A binder for this site has to cover greasy side chains while accommodating the charged ones among them, on a surface made of helix, strand and loop. The target is a nucleotidyltransferase domain-containing protein from Candidatus Rokubacteria bacterium, and the binder is a nanobody, numbered sequentially along its chain. All structures and outcomes here are computed, and nothing has been measured.

Target: MSLSAPATTRARALERVREIIFQVLDDRDVRVYLFGSSVTGRVRRSSDIDVAIDPLHVHTFPSALLAELRERLEESEVPYDVDIVDLSVASPEIRARIEREGLLWRG

Starting nanobody, the first lead: EVQLLESGGGLVQPGGSLRLSCAASGRNLYLFPMGWFRQAPGKGREFVATISLSGETTYYGDSVKGRFTISRDNSKNTAYLQMNSLRAEDTAVYYCAALHYLDGDYYDPKRYNYWGQGTQVTVSS

## Mutant 1: Y101F

Tyr101, in the nanobody's CDR3, rests against target Arg18, Phe22 and Trp105. Removing its hydroxyl is predicted to be harmful. The mutant has no reliable pose, so contacts cannot explain why.

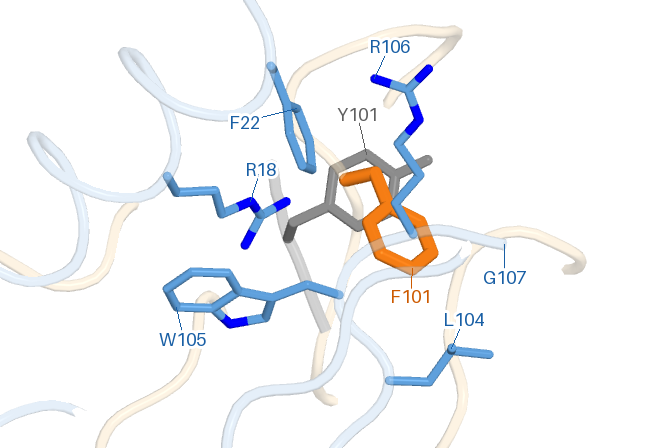
Y101F near target Arg18, Phe22 and Trp105, with the old side chain gray, the new orange and the target blue. Throughout, dashed lines are the polar contacts of just the one model drawn; only those that persist from model to model count as bonds in the text.

## Mutant 2: N28P, E56D, H100P, Y101F

Asn28 in CDR1 grazes target Gly41, and Glu56 in CDR2 forms a salt bridge with Arg12. His100 lies against target Leu103 and hydrogen-bonds to the Leu104 backbone, next to binder Tyr101.

Predicted affinity increases, making this the current lead. Pro28 settles onto Gly41, Asp56 keeps the bridge despite nearby target Glu15, Pro100's backbone bonds to Arg18, and Phe101 touches Arg18 and Phe22. Binder Arg27 gains a bond to the target's Glu101 backbone. The prolines may stiffen the loops, but no single substitution can yet take credit.

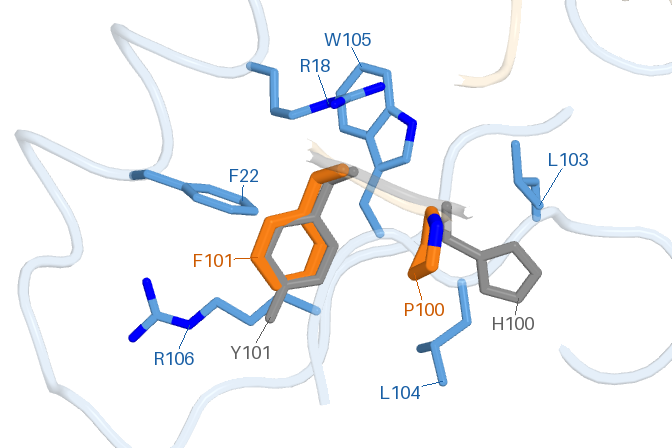
Y101F and H100P near target Arg18, Phe22, Leu103 and Leu104.

## Mutant 3: D105Y

Asp105 in CDR3 has no lasting target contact. Replacing it is predicted to be harmless, and the lead stays. Tyrosine also finds no partner, which probably explains the indifference.

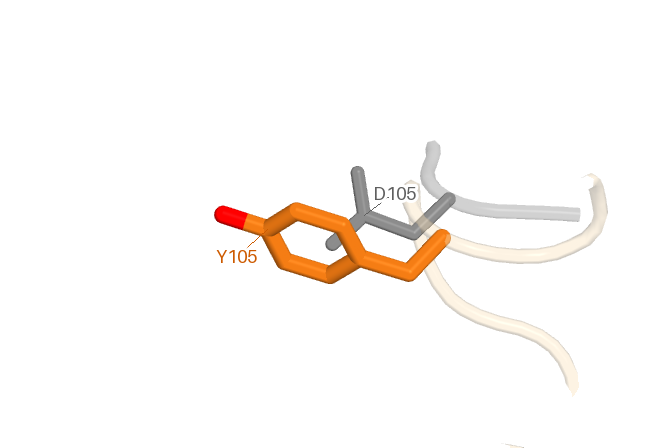
D105Y, with no target residue close enough to show.

## Mutant 4: Y30F, D105R

Tyr30 in CDR1 leans on target Arg10 and Leu14, while Asp105 is free. Predicted affinity is about unchanged, and neither substitution is kept. Phe30 retains only Leu14, and Arg105 touches nothing consistently.

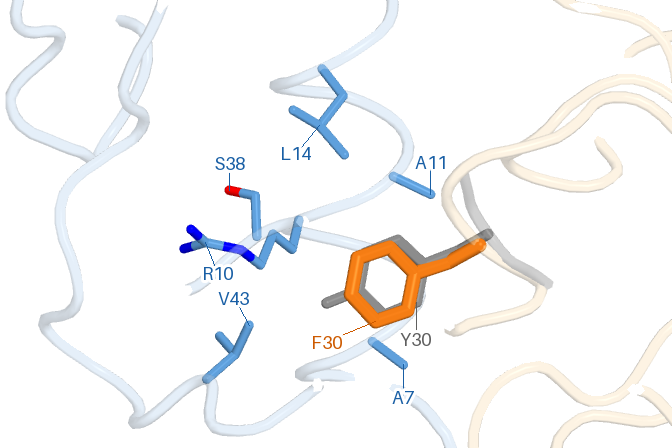
Y30F near target Arg10 and Leu14.

## Mutant 5: R27K, L31W, S54T, F101I

Arg27 bonds to the backbone of target Glu101 and Gly102, and Leu31 contacts Val39 and Leu103. Ser54 touches target Arg12 and bonds to Glu15, while Phe101 covers Arg18 and Phe22.

This mutant ranks far worse, with no dependable pose. Tryptophan could crowd the site, or lysine lose arginine's bonds, but the effects cannot be separated.

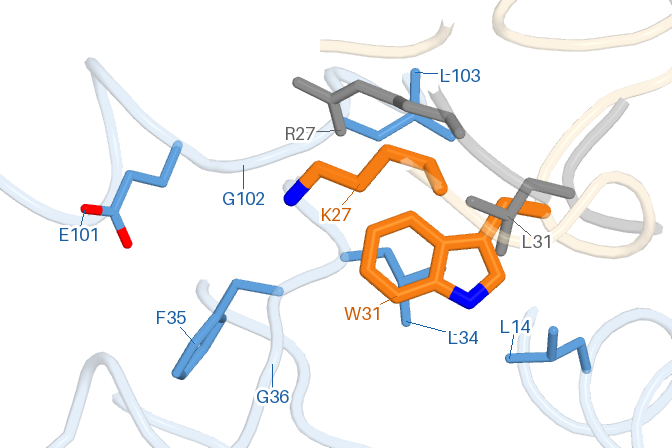
L31W and R27K near target Leu34, Glu101, Gly102 and Leu103.

## Mutant 6: L31V

Leu31, against target Val39 and Leu103, is shortened. The prediction barely moves, so leucine stays. Val31 contacts Leu34 and Leu103, perhaps offsetting two losses elsewhere: Arg27's bond to target Gly102 and Phe101's contact with Phe22.

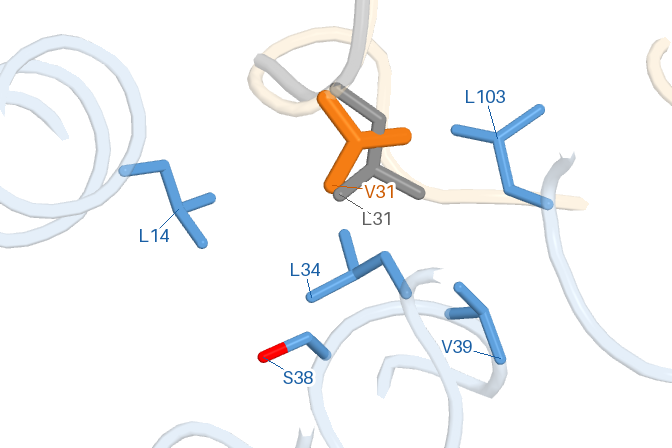
L31V near target Leu34, Val39 and Leu103.

## Mutant 7: P28E, Y30M, S54A, F101L

Pro28 sits on target Gly41, Tyr30 on Arg10 and Leu14, and Phe101 on Arg18 and Phe22, while Ser54 bonds to Glu15. Predicted affinity is much lower, and no convincing pose emerges. Losing two aromatic rings and a hydroxyl that serves Glu15 could all contribute.

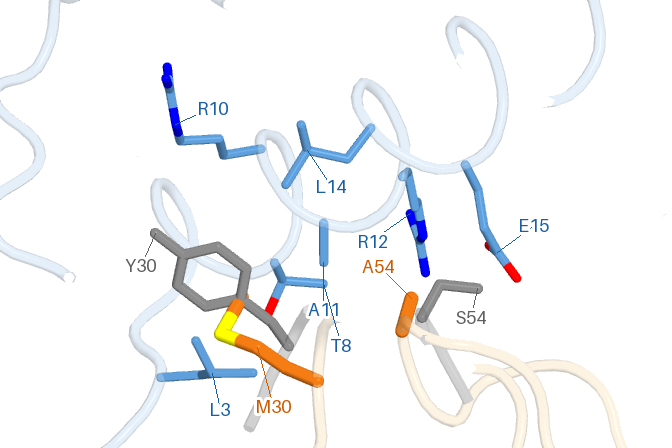
S54A and Y30M near target Arg10, Arg12, Leu14 and Glu15.

## Mutant 8: Y30F, P33A

Tyr30 touches target Arg10 and Leu14, whereas Pro33, also in CDR1, has no steady partner. The pair is predicted to bind far better and becomes the current lead.

Phe30 keeps the same partners and Ala33 gains none, so these contacts do not explain the gain. Removing proline restores a backbone NH and may let the loop sit more comfortably.

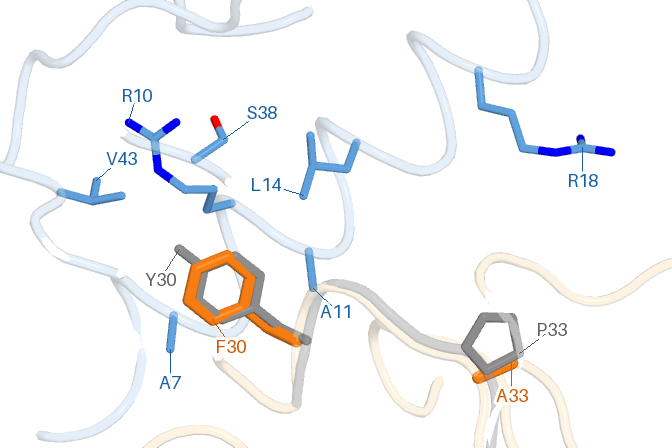
Y30F and P33A near target Arg10, Leu14 and Arg18.

## Mutant 9: F30Y, L31G, L53F, S54R

Phe30 covers target Arg10 and Leu14, and Leu31 meets Ser38, Val39 and Leu103. In CDR2, Leu53 and Ser54 both bond to target Glu15.

Predicted affinity decreases sharply, and the pose is uncertain. Glycine removes a hydrophobic side chain, while the bulkier CDR2 residues may disturb the bonds to Glu15.

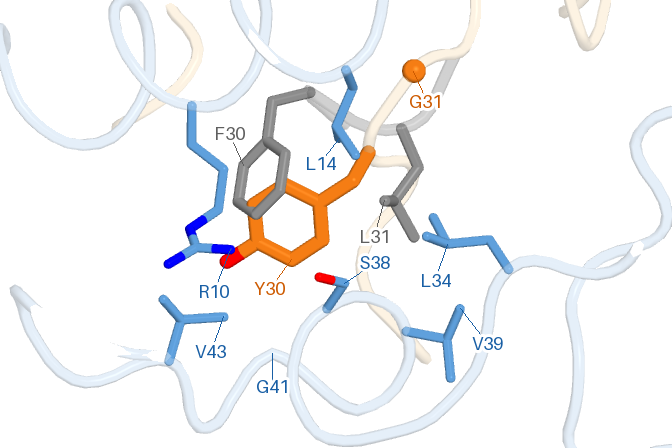
F30Y and L31G, overlaid on the lead's pose, near target Arg10, Leu14 and Val39.

## Mutant 10: F30Y

Phe30, on target Arg10 and Leu14, regains its hydroxyl. This is predicted to be harmless, and the lead is retained. Tyr30 keeps both partners and adds Ala7. Since either ring serves, P33A probably supplies most of mutant 8's gain.

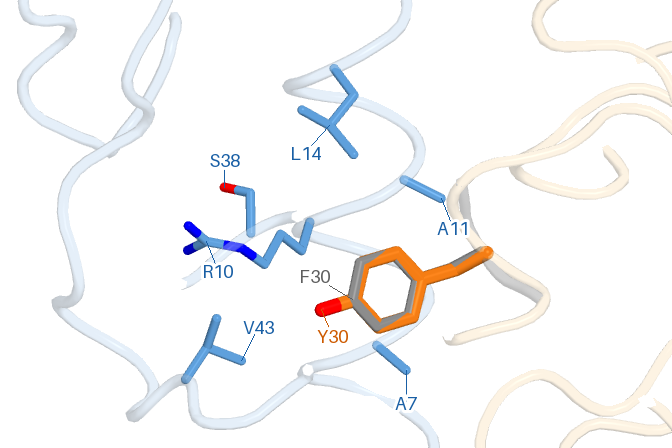
F30Y near target Ala7, Arg10 and Leu14.

## Mutant 11: F30M, L53Y

Phe30 lies on target Arg10 and Leu14, and Leu53 presses against Glu15 while bonding to it through the backbone. The mutant is predicted to bind much worse and lacks a credible pose. Methionine may replace a flat ring poorly, or tyrosine may be too large beside Glu15.

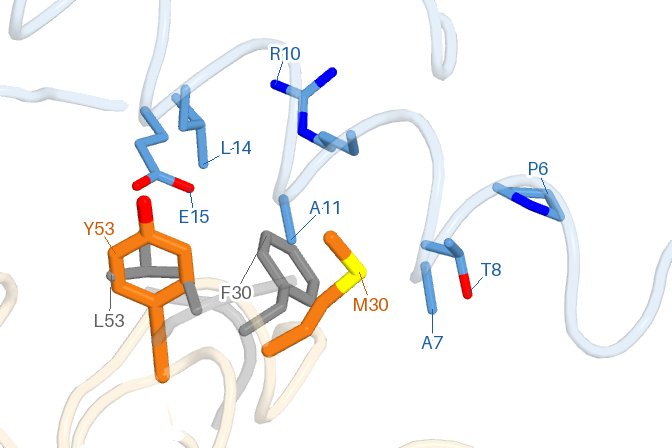
L53Y and F30M near target Arg10, Leu14 and Glu15.

## Mutant 12: F30L, L31P, S52F, F101L

Phe30 and Leu31 cover the patch around target Leu14 and Val39. Ser52 bonds to target Glu15, and Phe101 now contacts Arg18, Phe22 and Trp105.

The combination is predicted to be very harmful, leaving no trustworthy pose. Phenylalanine cannot supply serine's side-chain bond, and proline may distort CDR1, though neither is tested alone.

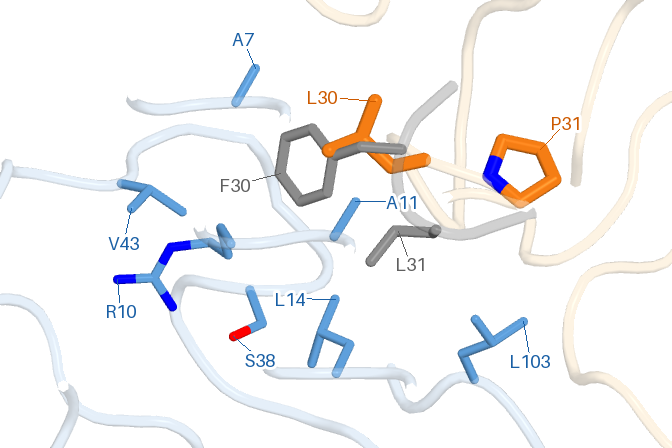
F30L and L31P, overlaid on the lead's pose, near target Arg10, Leu14 and Leu103.

## Mutant 13: P100Y

Pro100 only brushes target Leu104 and Trp105. With tyrosine, predicted affinity is far lower. Tyr100 lies against Leu103 and Leu104, and Arg27 also reaches Leu103, but Leu31 loses target Ser38 and Phe101 loses Phe22. The ring seems to gain its contacts at the expense of other binder residues.

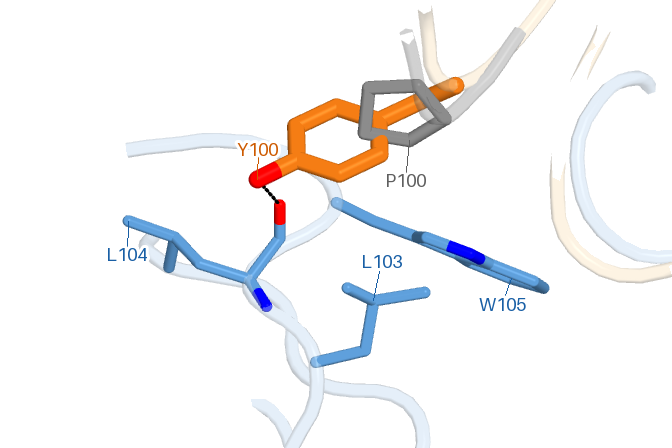
P100Y near target Leu103, Leu104 and Trp105.

## Mutant 14: P100H

Pro100, with its light touch on target Leu104 and Trp105, reverts to histidine. The mutant ranks worse. His100 recovers the Leu103 contact and Leu104 backbone bond, yet Phe101 again leaves target Phe22. Proline probably helps by shaping CDR3, which suggests it contributes to mutant 2's gain.

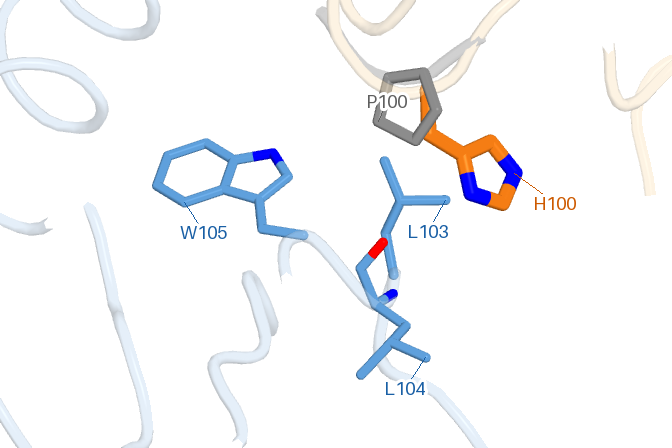
P100H near target Leu103, Leu104 and Trp105.

## Mutant 15: D105R

Asp105, still without a steady partner, has its charge reversed. The substitution is predicted to be helpful and joins the current lead. Arg105 makes no lasting contact either, so any explanation is tentative. Longer-range electrostatics or loop shape could matter, and mutant 4, which lacks Ala33, shows no such gain.

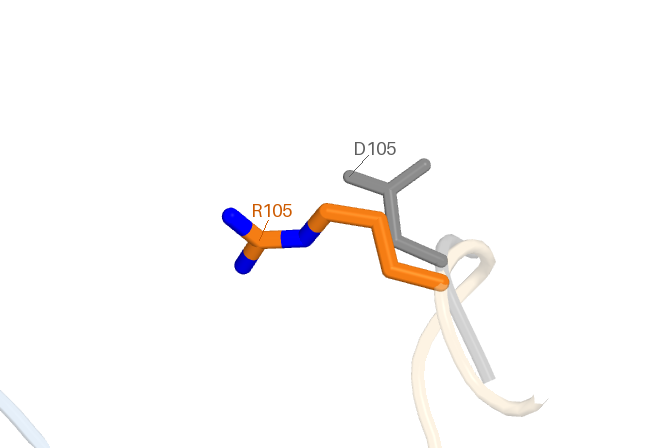
D105R, with no target residue within drawing range.

## Mutant 16: P28N, F32L, P100Q, F101Y

Pro28 rests on target Gly41 and Phe32 on Leu103. Pro100 skims the Leu103 to Trp105 strand, and Phe101 contacts Arg18, Phe22 and Trp105. Predicted affinity decreases greatly.

The pose shifts: Asn28 and Gln100 make only glancing contacts, Leu32 loses hold, and Tyr101 misses target Trp105. Leu53 gains target Ala11, but the unchanged Phe30 loses Ala7, Arg10 and Leu14. Removing both prolines may loosen the loops, though the other substitutions could share the blame.

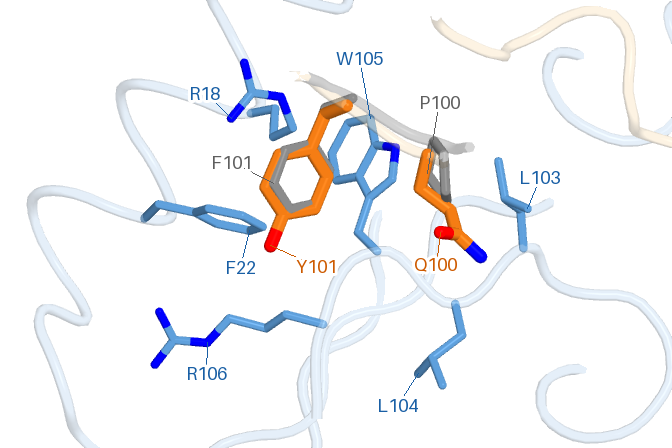
F101Y and P100Q near target Arg18, Phe22, Leu104 and Trp105.

## Mutant 17: P28R, F101V

Pro28 contacts target Gly41, and Phe101 spans Arg18, Phe22 and Trp105. This pair ranks far worse. Arg28 finds no stable partner, and Val101 keeps Arg18 and Trp105 but appears too short to reach Phe22. Either loss could matter.

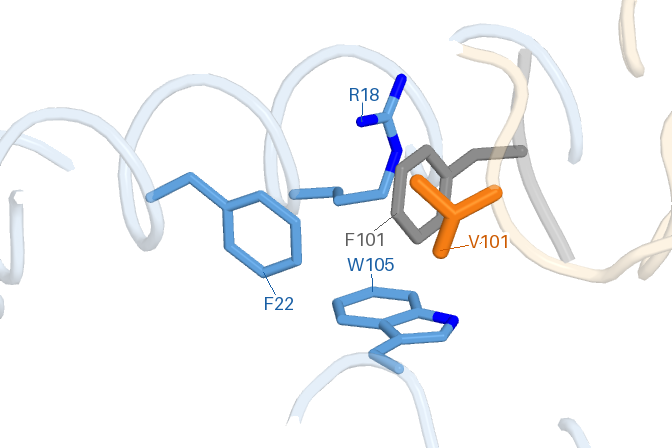
F101V near target Arg18, Phe22 and Trp105.

## What the target wants

The best design is mutant 15, carrying N28P, Y30F, P33A, E56D, H100P, Y101F and D105R. It is predicted to bind far better than the start, with moderate confidence in the modelled interface.

Final nanobody: EVQLLESGGGLVQPGGSLRLSCAASGRPLFLFAMGWFRQAPGKGREFVATISLSGDTTYYGDSVKGRFTISRDNSKNTAYLQMNSLRAEDTAVYYCAALPFLDGRYYDPKRYNYWGQGTQVTVSS

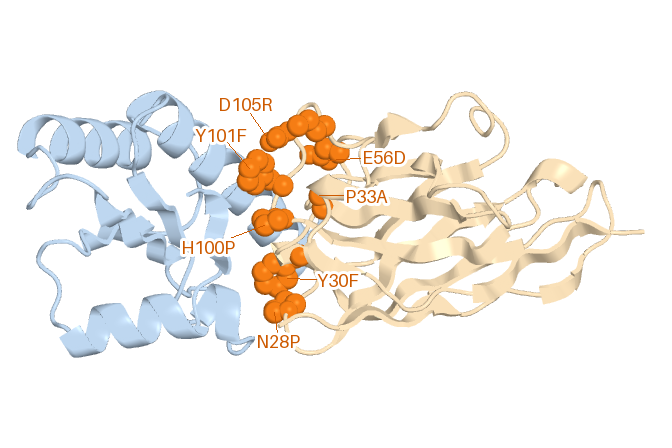
The final complex, with the target pale blue, the binder pale orange and side chains that differ from the start as orange spheres.

The predictions favor aromatic rings at binder position 30, against target Ala7, Arg10 and Leu14, and at 101, against Arg18, Phe22 and Trp105. Phenylalanine or tyrosine serves at 30, and leucine or valine at 31, while Phe32 covers target Leu103. In CDR2, Ser52, Ser54 and the Leu53 backbone bond to target Glu15, and an acid at 56 pairs with Arg12.

Positions with little or no contact also count: the predictions favor proline at 100, alanine over proline at 33, and arginine at 105 in the final background. Pro28 fits against target Gly41, though it is never tested alone.

Avoid tyrosine or histidine at 100, even though they add contacts. Bulky residues at 52 to 54 and aliphatic replacements at 30 or 101 also look risky, but that evidence comes only from mutants with several substitutions.